User: The target is 2-aminoethylphosphonate cytidylyltransferase from the Terrabacteria group, possibly just one domain of it.

Target sequence: MACVKGSNAEKTNAIIMAAGLGTRMAPLTKTTPKPLISVNGTPMIETVINALVTAGVERISVVVGYLKEQFCYLEERYPAVVLVENTEYLEKNNISSIYAAVDVLEQGATFICEADLVISDEHIFQPRPSRSCYFGRKFSGHTGDWVFDLDDSGKIVRIGKGGSDTYAMVGLSYFSAPDAKRLARFMHDAYKETGHEQLFWDDVVNNHIAELDLSIHPVEAQQIAELDSVAELAAFDHGYVYLLRS

Starting minibinder: MTREEKYERAVEIFAARFKEFVDDYGDEFSDEELREAFNFWVDVYVEEKGIDGEEFKEFLTDRAFELLFKLYNQ

Computed backbone of the complex, before any changes:
Amino acid sequence: MACVKGSNAEKTNAIIMAAGLGTRMAPLTKTTPKPLISVNGTPMIETVINALVTAGVERISVVVGYLKEQFCYLEERYPAVVLVENTEYLEKNNISSIYAAVDVLEQGATFICEADLVISDEHIFQPRPSRSCYFGRKFSGHTGDWVFDLDDSGKIVRIGKGGSDTYAMVGLSYFSAPDAKRLARFMHDAYKETGHEQLFWDDVVNNHIAELDLSIHPVEAQQIAELDSVAELAAFDHGYVYLLRS
Amino acid sequence: MTREEKYERAVEIFAARFKEFVDDYGDEFSDEELREAFNFWVDVYVEEKGIDGEEFKEFLTDRAFELLFKLYNQ
Repeated sequence: MACVKGSNAEKTNAIIMAAGLGTRMAPLTKTTPKPLISVNGTPMIETVINALVTAGVERISVVVGYLKEQFCYLEERYPAVVLVENTEYLEKNNISSIYAAVDVLEQGATFICEADLVISDEHIFQPRPSRSCYFGRKFSGHTGDWVFDLDDSGKIVRIGKGGSDTYAMVGLSYFSAPDAKRLARFMHDAYKETGHEQLFWDDVVNNHIAELDLSIHPVEAQQIAELDSVAELAAFDHGYVYLLRS
Repeated sequence: MTREEKYERAVEIFAARFKEFVDDYGDEFSDEELREAFNFWVDVYVEEKGIDGEEFKEFLTDRAFELLFKLYNQ
């Protein structure tokens, strides 16, 4: 009777949220899911997968929805990749993408990643974090985008839109095994409430921020980029300049 | 579920979700870009739900008129 189930507590997994419509990059996203748009010859999601594989992550759950059939080649190309369907992606915000993979959070430490990133530093996840964190880029001035407020010890005390002279969200995070399990419980609890359909998964984290042990993992602009418009894409990969003139 | 109930449910979901998108990102878009986004979402819902696009737009007009009229009937 010595079946040890607790060995999963040291395993590190990943969730990549790839179900969204990519509305801000239409018309490209009418026929190609945003994570599969190539930037300088590489699909964006593959830059994320490659960085996770380099960090030794053996199970990468890619949560798909919009144009989900186009992602099937990833399971063939990457032994670590498993596709997970988000059947709620039209009805709910991205809370549904983490909920579709909530069992992964129950199994151990977990990276949670957006799929539509260009990771230029393949070693961005190394060394593996020793505590829960959001990856963040320091900025000066004000932004209306997602930011973090920190206490004097460097612990995250708020995740939300709008702030000044702090760290901005870049779409990568890590949850220790204890915090991943707490997050799974919070996700299940959120799903019982009316109105959960509108939530970002980050709203669930923020609603329970005092019960989690989150810090910032700083990153620099040369390590990672978010491309949210055709203009940004064309500036990064000149092969797309033709879309700006139409 | 009747055909009308299927369309009405799709319209309710579309209207709520598209309103959330506009609330979050609408000030980054011109009126033309919002109209293009609206039509893109219609195409996705049509394909995913297996419904008729012209009929769906009619249900949208009838049910989400005050929320989507500016974006749909310009």

All structures here are predicted, and the binding outcomes are computed from them rather than measured.

Assess whether Y25H with W41Q damages binding to the target.

Reply: It does; predicted binding suffers. On the binder's first helix, His25 keeps the tyrosine's contact with target Arg24 and adds a hydrogen bond to it. On the second, Gln41 still touches target Leu21 and hydrogen-bonds to Thr23, as tryptophan does. However, binder Tyr45 loses its hydrogen bond to the target's Leu90 backbone. The bulky tryptophan may help position this helix, though the two substitutions cannot be judged separately.

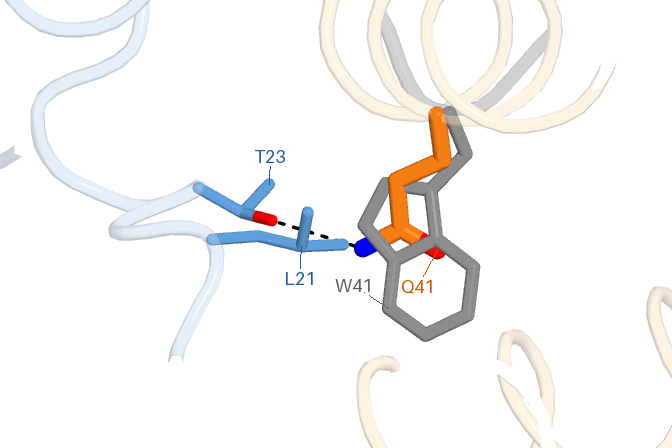
W41Q beside target Leu21 and Thr23, with the old side chain in gray, the new one in orange and target residues in blue. The close-ups each come from a single predicted structure, whose polar contacts are dashed; the description keeps to bonds found in a majority of the models.

User: Suppose W41H and E66D were introduced. What would happen to binding?

Reply: It would probably weaken sharply. His41 stays against target Leu21 but trades the hydrogen bond to Thr23 for one to the Leu90 backbone. Binder Tyr45 loses its own bond to that backbone, and binder Phe40 leaves target Thr29. Position 66, on the binder's third helix, makes no steady contact either way, so the smaller ring at 41 is the likelier cause.

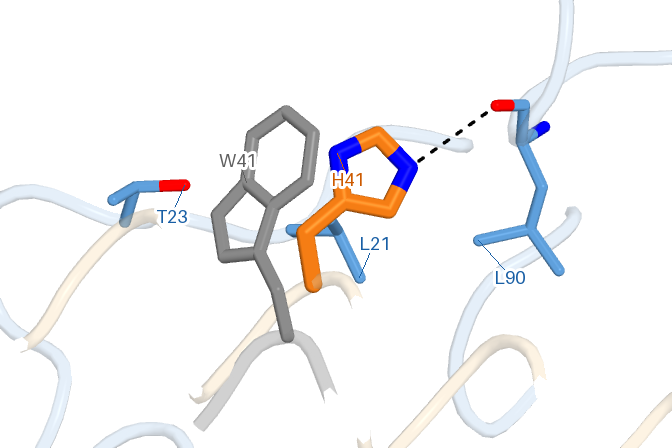
W41H with target Leu21, Thr23 and Leu90.

User: After Y45M and K70E, how well does this binder bind?

Reply: Probably far less well than before. Met45 still rests on target Leu90 but has no hydroxyl to bond with its backbone. Binder position 70 has no lasting contact before or after. A new salt bridge between binder Asp43 and target Lys30 apparently cannot compensate, so the starting design remains the parent.

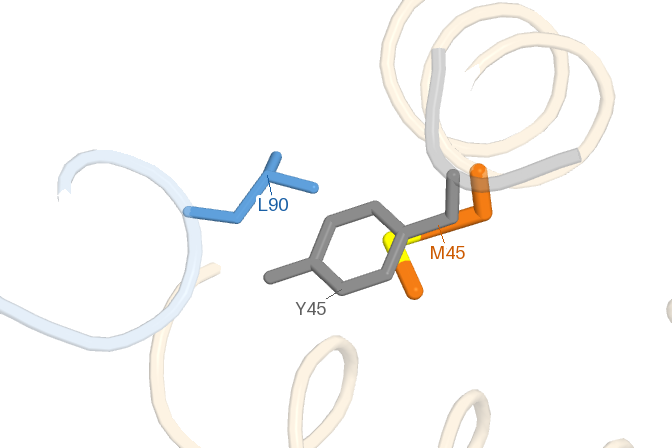
Y45M next to target Leu90.

User: Assess whether A16R with D24M damages binding.

Reply: It doesn't; predicted binding improves. Both sit on the binder's first helix. Where alanine makes no steady contact, the long Arg16 reaches the backbone of target Glu91 with a hydrogen bond. Met24 gives up aspartate's salt bridge with target Lys161 and settles against Phe200, a suitable partner for a nonpolar side chain. Binder Arg17 also gains a bond to the target's Leu90 backbone. Either substitution could be responsible, and both enter the new parent.

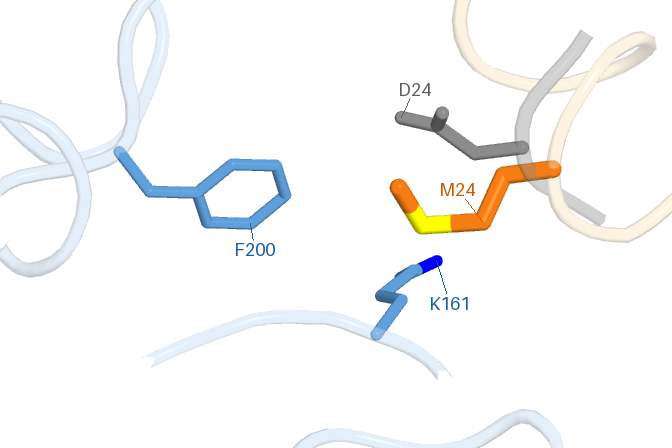
D24M with target Lys161 and Phe200.

User: Suppose W41S and E48M were introduced. What would happen?

Reply: Binding would probably weaken a great deal. The small Ser41 loses target Leu21 and only grazes Thr23. Further along the second helix, Met48 keeps glutamate's contact with target Leu90 but not with Tyr89. Binder Tyr45 again loses its backbone hydrogen bond, as it has with each replacement of Trp41, suggesting that the tryptophan supports its neighbor.

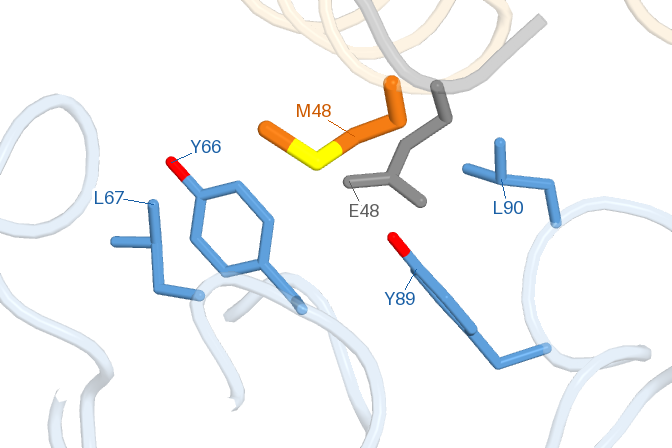
E48M among target Tyr66, Leu67, Tyr89 and Leu90.

User: After E20Q and K49S, how well does it bind?

Reply: Probably better than before. Binder Glu20 simply lies against target Gln198, whereas Gln20 hydrogen-bonds to that residue's backbone. An amide can donate a hydrogen bond, which a charged carboxylate cannot, and this may explain the gain. It comes despite Ser49 dropping lysine's salt bridge with target Glu91, and binder Arg17 losing its bond to target Leu90. Both substitutions are carried forward.

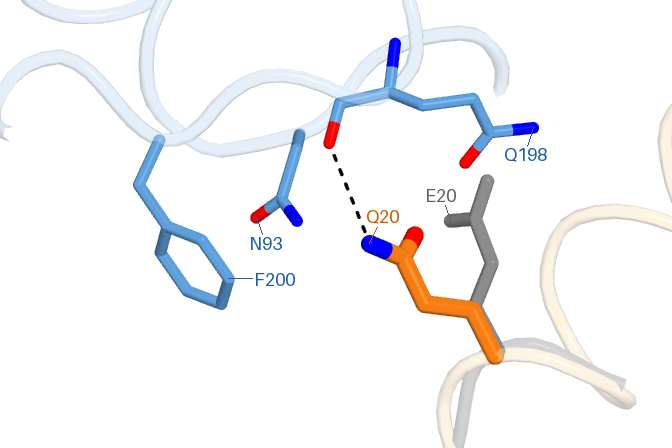
E20Q near target Asn93, Gln198 and Phe200.

User: Assess whether R16K with Y45S damages binding.

Reply: It does; predicted binding suffers badly. Lys16 keeps arginine's charge and its contact with target Gln198, but not the hydrogen bond to the Glu91 backbone. Ser45 hardly reaches target Leu90, losing both tyrosine's packing and its hydrogen bond. Retaining a charge or a hydroxyl seems insufficient without the shape to place it.

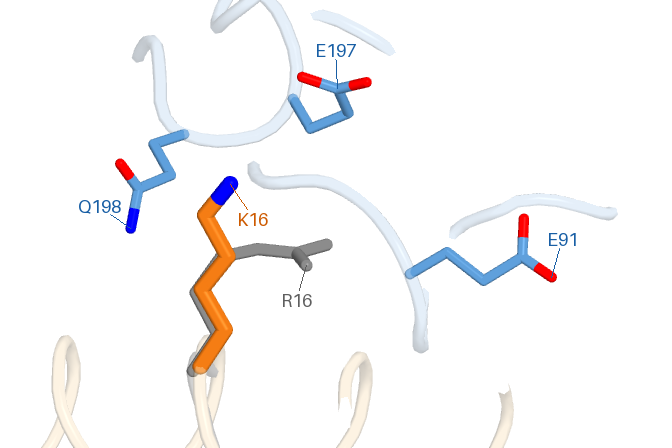
R16K with target Glu91, Glu197 and Gln198.

User: Suppose F29Q, F40Y and Y45H were introduced. What would happen?

Reply: Binding would probably be much weaker, and the modelled complex is too uncertain to show new contacts. In the parent, the loop residue Phe29 leans on target Arg24, Tyr45 holds target Leu90, and Phe40 nestles among target Leu21, Thr23, Thr29, Lys30 and Tyr66. All three substitutions add polarity where rings pack, but the cost cannot be assigned to any one.

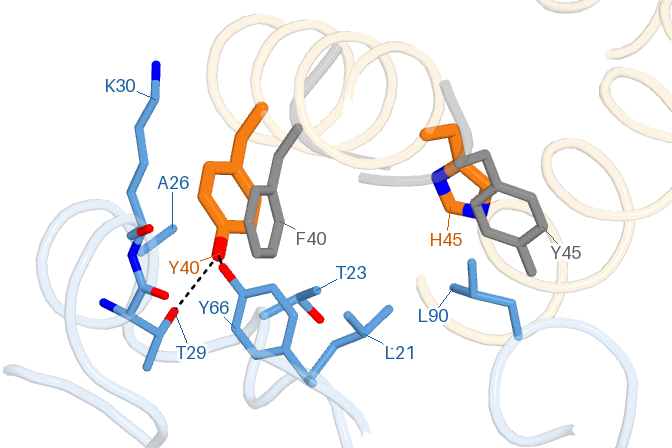
F40Y and Y45H with target Leu21, Thr23, Thr29, Lys30, Tyr66 and Leu90.

User: After R16E and F40L, how well does it bind?

Reply: Probably far less well. Glu16 loses arginine's contacts with target Glu91 and Gln198, and its negative charge may be unwelcome near Glu91 and Glu197. Of phenylalanine's target partners, Leu40 keeps only Lys30. Leucine is hydrophobic too, so this site appears to need the breadth of the ring.

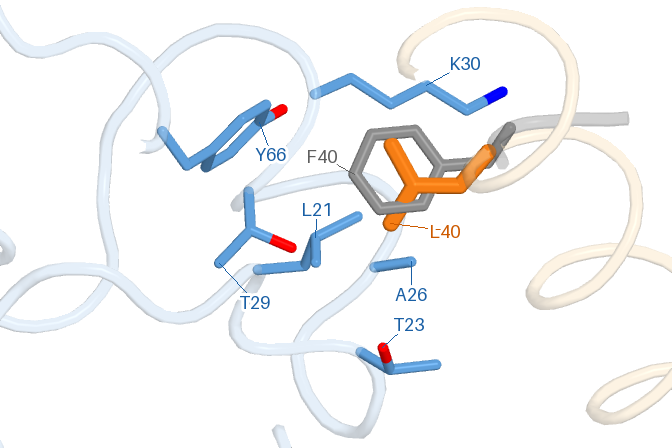
F40L amid target Leu21, Thr23, Thr29, Lys30 and Tyr66.

User: Assess whether R16S with E48I damages binding.

Reply: It does; predicted binding suffers. Ser16 hydrogen-bonds to target Gln198 but gives up the Glu91 backbone. Ile48, like methionine earlier, touches target Leu90 and loses Tyr89. Either loss could matter, and the parent stays as it is.

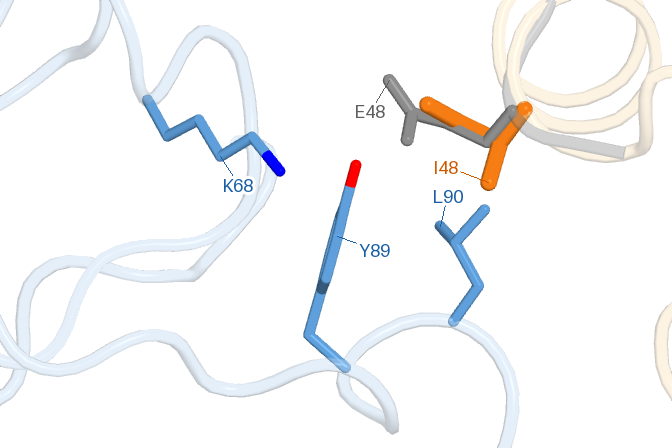
E48I beside target Lys68, Tyr89 and Leu90.

User: Suppose R17M, Y25H and E36D were introduced. What would happen?

Reply: Binding would likely improve. Met17 lies along target Glu91 and Lys92 as arginine does, though without the hydrogen bond to the Lys92 backbone. His25 preserves the contact with target Arg24, and binder position 36 has no steady partner either way. These contacts do not explain the gain. All three substitutions join the parent, and the tolerance of His25 here points to W41Q as the trouble in the first round.

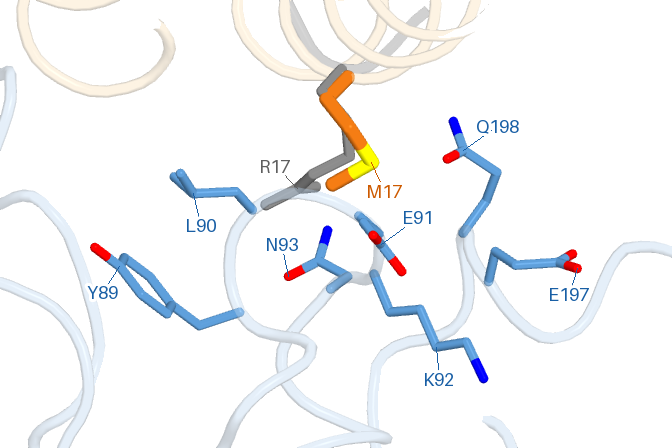
R17M with target Glu91, Lys92, Asn93 and their neighbors.

User: After I13K and R16E, how well does it bind?

Reply: Probably much less well. On the first helix, Lys13 keeps isoleucine's contact with target Glu91 and adds a salt bridge. Glu16, however, only brushes target Gln198, whereas the parent's arginine hydrogen-bonds to both Gln198 and the Glu91 backbone. That loss plausibly outweighs the new charge pair.

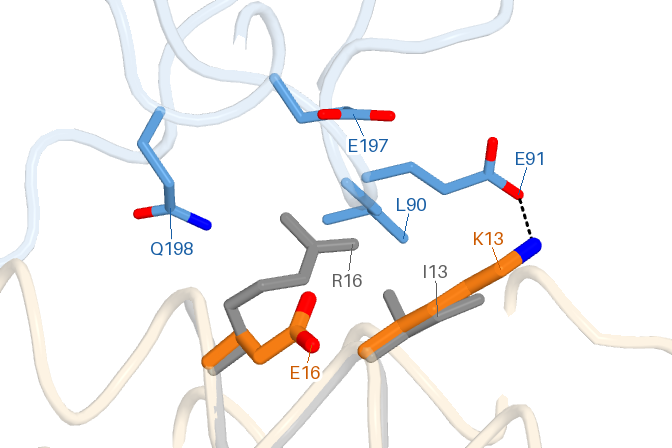
I13K and R16E with target Leu90, Glu91, Glu197 and Gln198.

User: Assess whether Q20L, F21L and Y45F together damage binding.

Reply: They do; predicted binding suffers severely, and no reliable arrangement emerges. The parent's Gln20 hydrogen-bonds to target Asn93 and Gln198, which a leucine side chain cannot do. F21L removes a ring from target Thr23, and Y45F removes the hydroxyl that meets the target's Leu90 backbone. The lost hydrogen bonds are reasonable suspects, though none is tested alone.

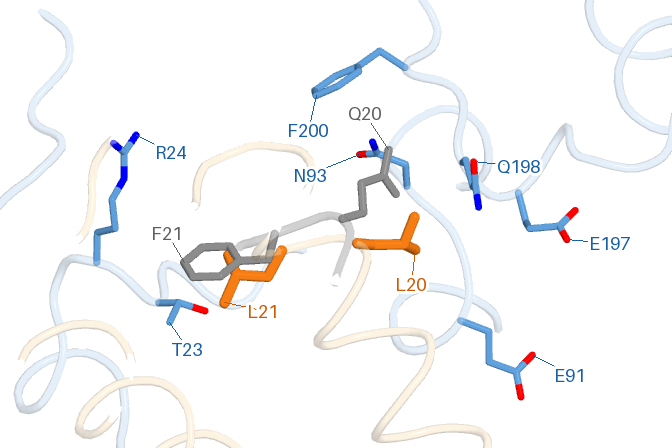
Q20L and F21L near target Thr23, Arg24, Asn93, Gln198 and Phe200.

User: Suppose R16H and E48L were introduced. What would happen?

Reply: Binding would probably fall steeply, with no trustworthy placement on the target. Histidine is shorter than Arg16 and may be unable to span target Glu91 and Gln198. Leu48 puts another nonpolar side chain where glutamate meets target Tyr89 and Leu90. Both explanations remain tentative without a dependable structure.

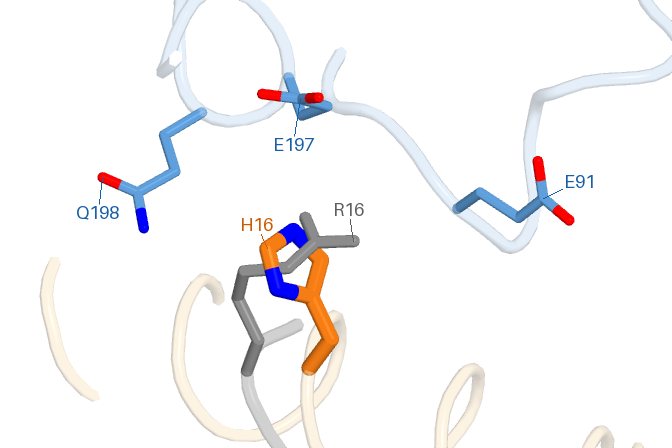
R16H with target Glu91, Glu197 and Gln198.

User: After M17D, F40V and Y45N, how well does it bind?

Reply: Probably far less well, and again the predicted position is unreliable. Asp17 puts a negative charge where methionine lies against target Glu91 and Lys92. Val40 and Asn45 shrink the rings that cover the target's Leu21 patch and Leu90. Repulsion and lost packing could both contribute, and the parent is retained.

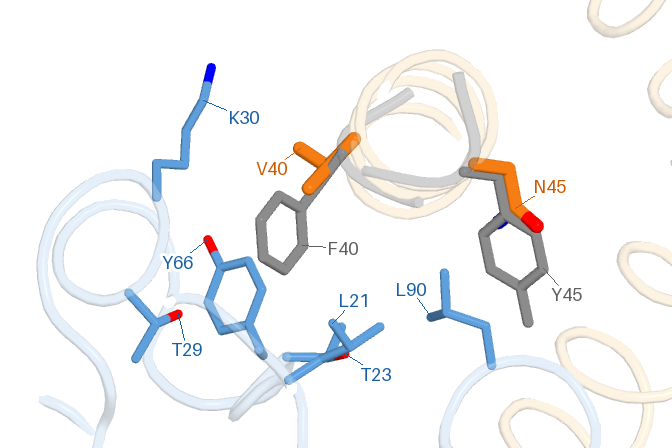
F40V and Y45N, laid onto the parent's pose, with target Leu21, Thr23, Thr29, Lys30, Tyr66 and Leu90.

User: Which design is best overall, and what does this target want?

Reply: The best comes from round eleven and carries A16R, R17M, E20Q, D24M, Y25H, E36D and K49S. It is predicted to bind far better than the start, with a confidently modelled interface.

Final sequence: MTREEKYERAVEIFARMFKQFVDMHGDEFSDEELRDAFNFWVDVYVEESGIDGEEFKEFLTDRAFELLFKLYNQ

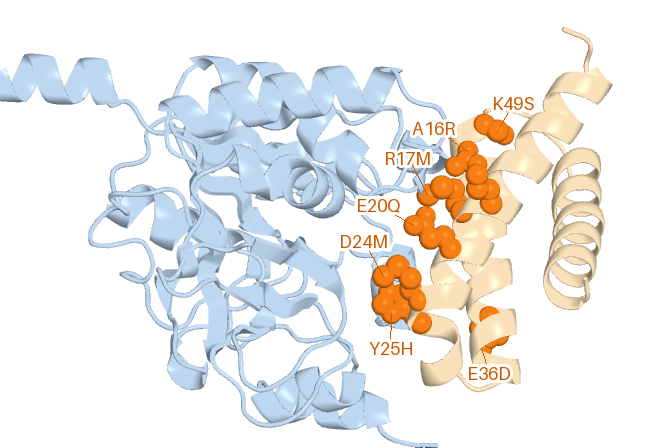
The final complex, with the target in pale blue, the binder in pale orange and side chains that differ from the start as orange spheres.

Since substitutions come in groups, each position's role is inferred. On the binder's second helix, the predictions favor three large aromatics: Phe40 in the patch around target Leu21 and Tyr66, Trp41 against target Leu21 and Thr23, and Tyr45 bonding to the target's Leu90 backbone. Binder Val44 adds nonpolar packing, and Glu48 reaches target Tyr89 and Leu90.

On the first helix, they favor hydrogen-bond donors with reach: Arg16 for target Glu91 and Gln198, and Gln20 for target Asn93 and Gln198. Methionine fits at 17, along target Glu91 and Lys92, and at 24, against target Phe200. Binder His25, Glu28 and Phe29 surround target Arg24.

The predictions disfavor smaller or more polar replacements for the three aromatics, nonpolar residues at 48, and replacing Arg16, particularly with an acid. They also give little reason to trade packing or backbone hydrogen bonds for salt bridges, since the best design gives up those to target Lys161 and Glu91.